Client: My target is an archease domain-containing protein from unclassified Acidobacteriota.

Target sequence: MSHPPYEILEHTADVGLKAYGQTLPELFANAARGMIALALEPPVVSEVEPQEVRPSQSCPLSARGEDLEELLVHFLSEILYALDAEGWYFSEFRIGTLKPTAIEAEGWGERSERSERRRVAVKAVTYHQVSVEQTATGWEAVVYFDI

Starting minibinder, 63 residues: GYSREDLFSMLQKARKIMGKNEKGMSREKREEAERILREVIAATPDNPFFRDRGERLLEKLNQ

Predicted starting complex, target first:
Amino acid sequence: MSHPPYEILEHTADVGLKAYGQTLPELFANAARGMIALALEPPVVSEVEPQEVRPSQSCPLSARGEDLEELLVHFLSEILYALDAEGWYFSEFRIGTLKPTAIEAEGWGERSERSERRRVAVKAVTYHQVSVEQTATGWEAVVYFDI
Amino acid sequence: GYSREDLFSMLQKARKIMGKNEKGMSREKREEAERILREVIAATPDNPFFRDRGERLLEKLNQ
């Protein structure tokens, strides 16, 4: 039975996601997509119509960590910085290199004018119960956020 | 100065200290978290992302 790319986890006061992938790069990309959906979802549904929008700009995204869990937290934190500090709205991620301790990737999308920036709901990517595990069907990750 | 990776690590360390000791934090742990947060803030006067996050955590620490 196939899994969705990710699911949002709401457990008492905690908000996070569980991500899936057949490969580790796919897992990291899906975790990124899930965090973006969580971070930008509530008040901003979309000014962007689904059709015709093609990403025209890219942003390098790299991170390092001592293990896959730390690497995931650091990778997502770099994306959070791009969203919140630099106004990126990514529609696509391309993972170039992924080692147990390093990732090199690109986010593709548009960079907004400061006056048009959406509110970013996520304040931090945390280590709370973070996990990256290989399963019979691929890979799973759990990560929680501070809102 | 500090790289973005360093600054993220410093914030995570402070959050970890605070999360483990939220209601019963020793003076030593409180001082450690405060030291880290003040250093993040001092290192990033022109970077609202890190400065504001550091300030918010420092406010929470003082509650």

How does this design sit on the target?

Consultant: Every structure and binding effect here is computed, and none is measured. From the binder's first helix, R4 forms a salt bridge with target E78 and rests on Y81, while F8 lies across target S77, E78 and Y81. Binder Q12 hydrogen-bonds to the backbone of target V125, and binder R15 pairs with target D146. The binder's loop residue N47 and third-helix residues F49 and F50 also gather around target Y81, while its R53 pairs with target D84.

Client: Does R15Q leave the binder's affinity intact?

Consultant: No, predicted affinity drops. The arginine lies against target A124 and D146 and balances the aspartate's charge. Neutral glutamine cannot make that salt bridge, which may explain the decline, though the variant has no reliable pose to inspect. The start remains the running best.

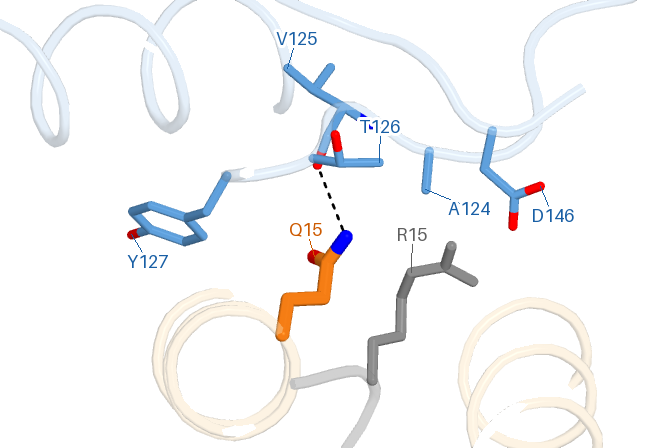
R15Q near target A124, V125, T126, Y127 and D146, with the old side chain gray, the new one orange and target residues blue. Each close-up shows one of several predicted models, with close polar atoms joined by dashes; the text counts only contacts that most of the models share.

Client: Would F49M make the binder better?

Consultant: Probably not; it looks far worse. Binder F49 covers target L80, Y81, D84 and A85, and with methionine the binder's placement becomes uncertain. Both side chains are hydrophobic, so I suspect this patch needs the flat, rigid shape of the ring.

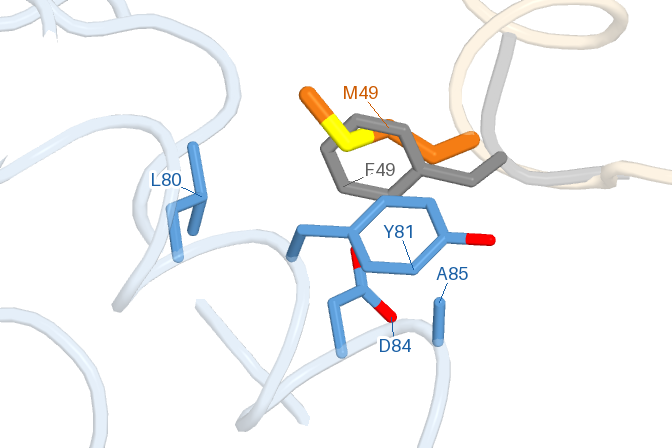
F49M laid onto the earlier design's pose, with target L80, Y81, D84 and A85.

Client: Is binding preserved, improved, or reduced following F8Y?

Consultant: Sharply reduced, in the prediction. Phenylalanine sits against the target helix at S77, E78 and Y81, whereas the tyrosine variant finds no convincing position. The only addition is a hydroxyl, which may lack room or a hydrogen-bonding partner there.

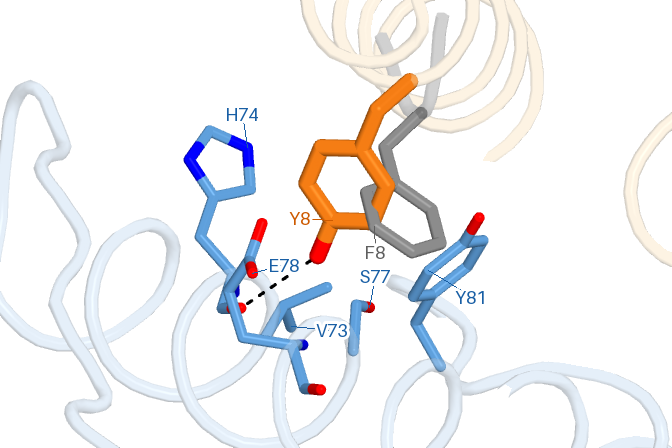
F8Y beside target V73, H74, S77, E78 and Y81.

Client: If you tried R56D, what would you anticipate for binding?

Consultant: A predicted improvement, so this becomes the running best. Either side chain at this third-helix position only grazes target K123. The gains are elsewhere: binder K20 forms a salt bridge with target D14, and binder R53 settles against K123. Removing a positive charge near that lysine plausibly eases repulsion.

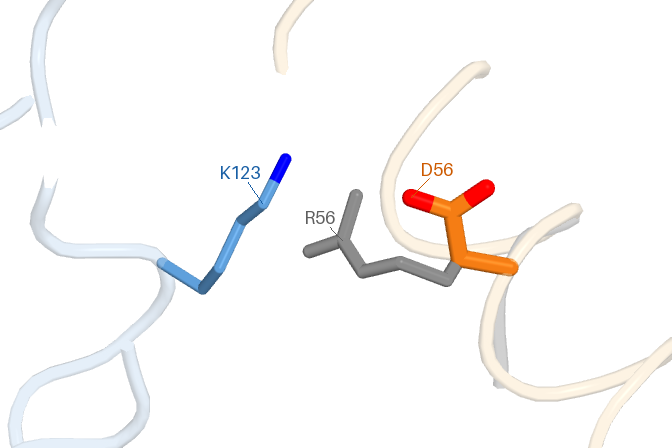
R56D with target K123.

Client: With D56 in place, does Q12V leave affinity intact?

Consultant: No, computed affinity falls steeply. Glutamine bonds to the backbone of target V125 and leans on Y127. Valine merely brushes V125, and binder K20 loses its bridge to target D14. An exposed strand backbone likely suits a polar partner, and valine's side chain cannot hydrogen-bond.

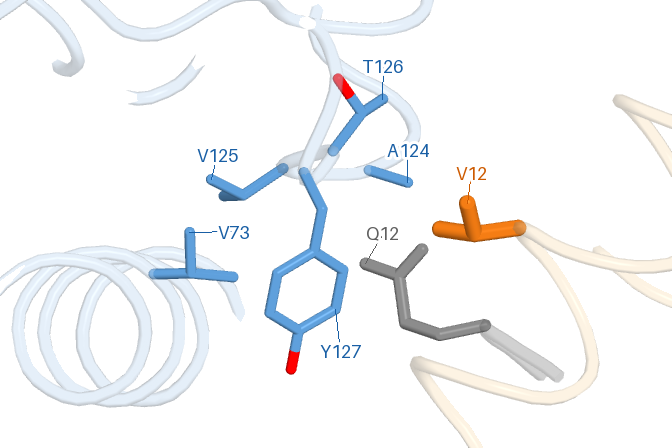
Q12V among target V73, A124, V125, T126 and Y127.

Client: Would R53Y make a better binder?

Consultant: Probably not; it is predicted to be much worse. In the running best, R53 pairs with target D84, bonds to the backbone of V122 and K123, and lies along K123. The variant yields no trustworthy pose. Tyrosine presumably cannot replace arginine's combination of charge and hydrogen-bond donors.

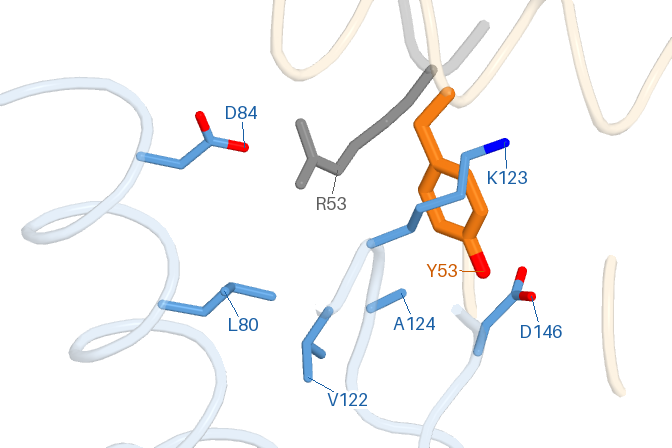
R53Y with target L80, D84, V122, K123, A124 and D146.

Client: Is binding preserved, improved, or reduced after Q12S?

Consultant: Predicted binding is reduced. Serine touches and hydrogen-bonds to target Y127 but gives up the V125 backbone bond. Binder E5 and K16 gain contact with target R64 and Y127, respectively, while binder R53 loses its bond to target V122 and its packing on K123. Serine may be too small to fill this site well.

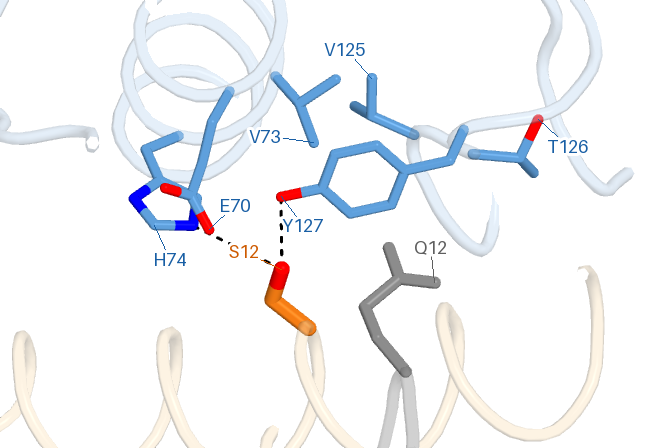
Q12S near target E70, V73, H74, V125, T126 and Y127.

Client: What would you anticipate from the swap E5R?

Consultant: A decline in modelled binding. This first-helix glutamate hardly reaches target R64, while arginine lies against both R64 and H74. The added contact brings positive charges together, which may cost more than it gives. The bridge from binder K20 to target D14 also disappears.

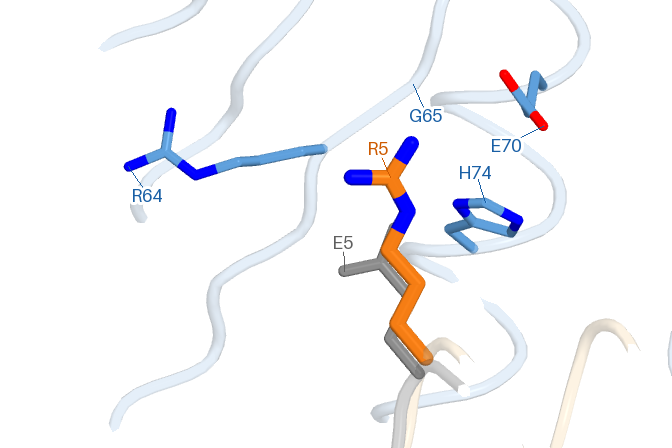
E5R beside target R64, G65, E70 and H74.

Client: Does affinity stay intact with R53Q?

Consultant: No, it is expected to drop a long way. Arginine's salt bridge to target D84 and its backbone bonds to V122 and K123 vanish, leaving glutamine just skimming K123 and A124. Binder K16 gains contact with target Y127, but binder K20 loses target D14. In this arrangement, arginine's reach and charge seem important.

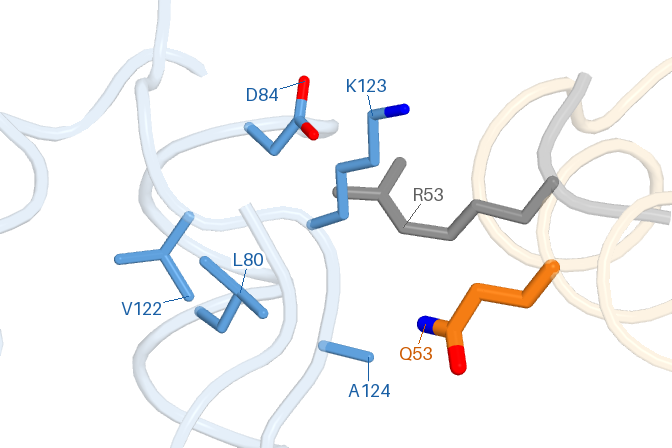
R53Q with target L80, D84, V122, K123 and A124.

Client: Would F49W improve the binder?

Consultant: Probably not; it looks worse. Tryptophan keeps target Y81, D84 and A85 and adds a hydrogen bond to D84, but loses L80. Binder Q12 shifts from target V125 and Y127 to H74 and S77, binder R15 meets target Y127, and binder K20 parts from target D14. The larger ring may be nudging the whole interface out of place.

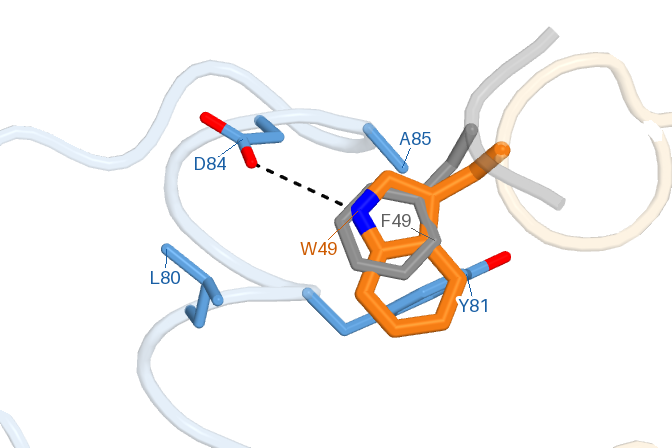
F49W against target L80, Y81, D84 and A85.

Client: Does F50L preserve, improve, or reduce binding?

Consultant: It greatly reduces predicted binding. Binder F50 rests on target Y81, and the leucine variant cannot be placed with confidence. Since leucine is also hydrophobic, I infer that contact between the aromatic rings matters.

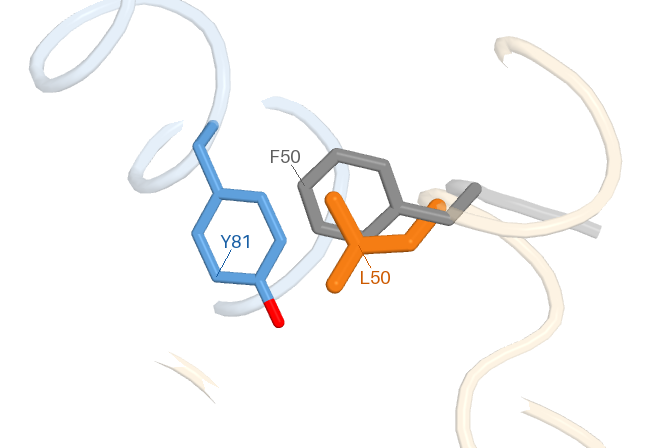
F50L with target Y81.

Client: If you tried Q12T, what outcome would you expect?

Consultant: An improvement in computed binding, so T12 joins D56 in the running best. Threonine trades glutamine's contacts with target V125 and Y127 for packing on E70 and a hydrogen bond to H74. Binder K16 now pairs with target E70 and touches Y127, although binder K20, F49 and R53 lose their links to target D14, A85 and V122, respectively. Threonine combines serine's hydroxyl with valine's branching, and a short side chain here may need both.

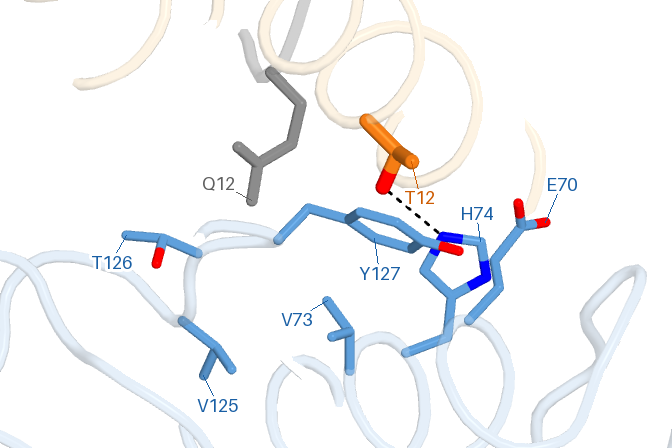
Q12T among target E70, V73, H74, V125, T126 and Y127.

Client: On that design, does R4P leave affinity intact?

Consultant: No, modelled affinity drops heavily, and no dependable pose emerges. Arginine lies on target E78 and Y81 and pairs with the glutamate. Proline lacks that charge and reach, and might also disturb the start of the binder's first helix.

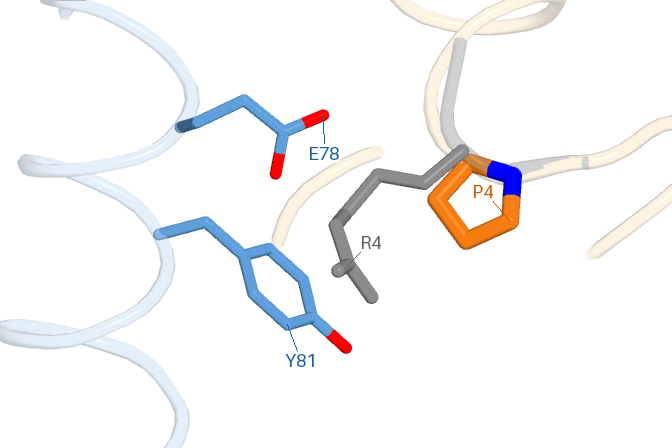
R4P laid onto the earlier design's pose, with target E78 and Y81.

Client: Would F8Q make the binder better?

Consultant: Probably not; it looks far worse. Phenylalanine now covers target S77 and E78. Glutamine touches S77 and bonds to its backbone but lets go of E78, and binder T12 comes away from target E70. As with tyrosine, added polarity seems a poor exchange for a plain nonpolar ring.

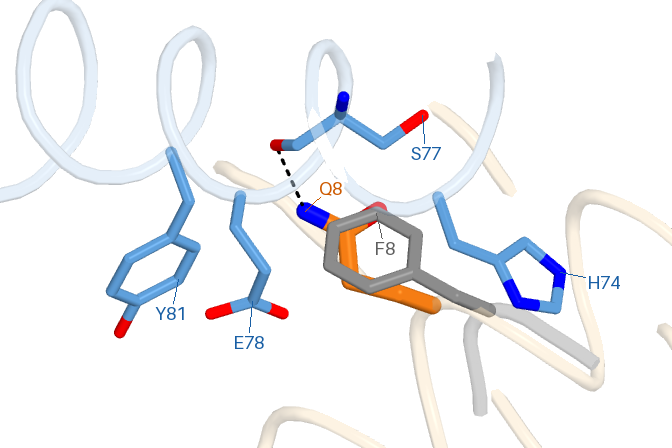
F8Q beside target H74, S77, E78 and Y81.

Client: Is binding preserved, improved, or reduced following D56W?

Consultant: Reduced, by the prediction. Aspartate scarcely meets target K123, whereas tryptophan presses on K123 and D146. Meanwhile, binder K60 loses a salt bridge to target D146. The bulky ring may displace a charge pair worth more than its own packing.

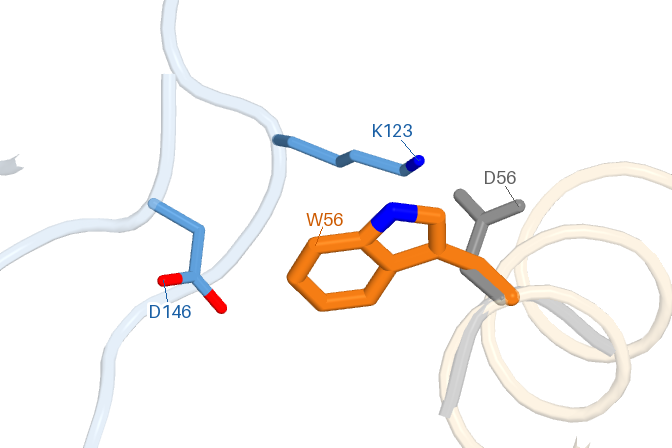
D56W with target K123 and D146.

Client: What would you anticipate for binding with F49D?

Consultant: A large predicted decline. Phenylalanine here covers target L80, Y81 and D84, and the variant has no well-defined placement. Aspartate removes the ring and would put a negative charge near D84, both likely penalties.

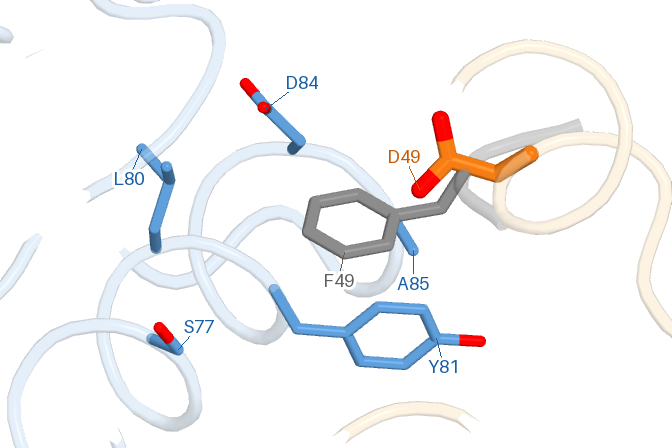
F49D near target S77, L80, Y81, D84 and A85.

Client: Does R15Q leave affinity intact when the binder carries T12 and D56?

Consultant: No, predicted affinity actually increases, and this step gives the new running best. Arginine's bridge to target D146 gives way to glutamine resting on Y127 and bonding to its backbone. Binder F8 gains packing and a backbone hydrogen bond with target H74, and binder K16 gains a bridge to target E66. Binder R53 loses its bridge to target D84 and its bond to the K123 backbone.

The same swap hurts the starting design, so context matters. Perhaps the first helix now sits where glutamine can use Y127, but the reversal cannot be assigned to T12 or D56 alone.

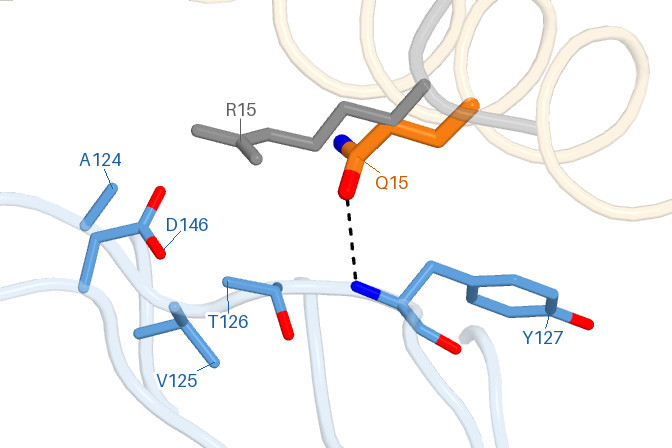
R15Q with target A124, V125, T126, Y127 and D146.

Client: Would R53Q make this version better?

Consultant: Probably not; it looks unchanged, so R53 stays. Arginine now touches target A124 and pairs with D146. Glutamine keeps A124 and bonds to the K123 backbone. The swap may be tolerated here because there is no longer a bridge to target D84 to lose.

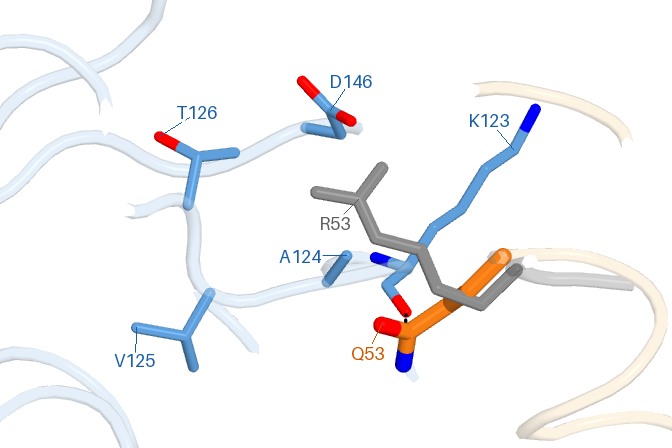
R53Q near target K123, A124, V125, T126 and D146.

Client: Is binding preserved, improved, or reduced with S9T?

Consultant: Preserved, as modelled, and the swap is not carried forward. Serine and threonine at this first-helix position both make only glancing contact with target H74, so the extra methyl apparently has little to act on.

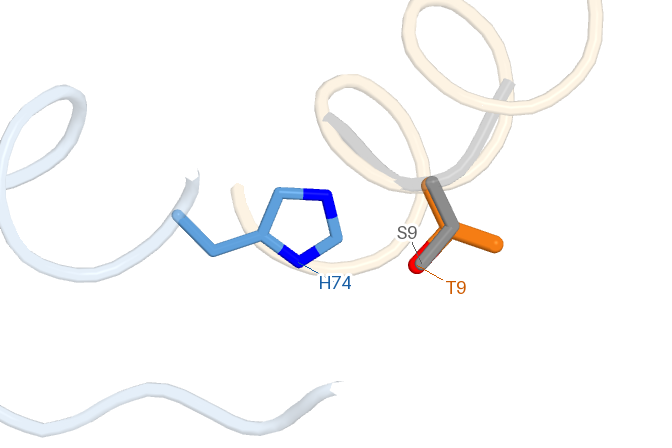
S9T with target H74.

Client: Which design comes out best overall?

Consultant: The one carrying Q12T, R15Q and R56D. It is predicted to bind far better than the start, and its interface is modelled with confidence.

Its sequence: GYSREDLFSMLTKAQKIMGKNEKGMSREKREEAERILREVIAATPDNPFFRDRGEDLLEKLNQ

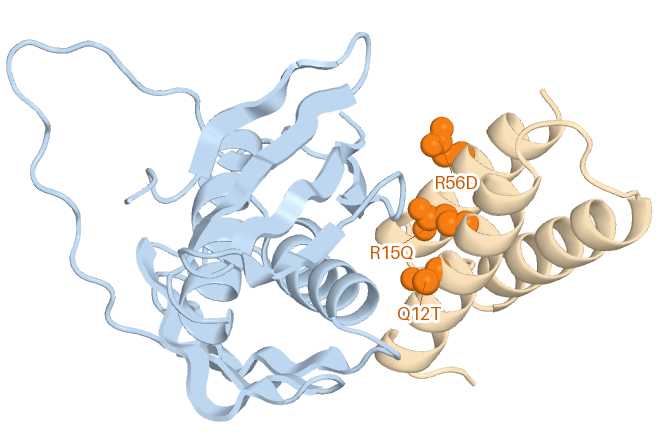
The whole final complex, with the target pale blue, the binder pale orange and the side chains that differ from the start as orange spheres.

Client: So what does this target want from a binder?

Consultant: The predictions favor phenylalanine at binder positions 8, 49 and 50, covering the target's helical surface from H74 to D84. Binder R4 supports them by pairing with target E78, and binder N47 hydrogen-bonds to target Y81.

Beside that core, they favor neutral polar side chains: T12 to bond with target H74 and, with T12 and D56 present, Q15 to bond with the backbone of target Y127. Positive side chains meet the target's acids, with binder K16 at E66 and E70, and binder R53 and K60 at D146. Binder position 56 does better with aspartate than with arginine or tryptophan, despite the like charge of target D146 nearby.

The predictions argue against replacing the phenylalanines, even with other aromatics at 8 or 49, and against proline at 4, arginine at 5, or valine or serine at 12. They favor keeping arginine at 53 wherever it pairs with target D84, and judging positions 15 and 53 afresh whenever the rest of the interface changes.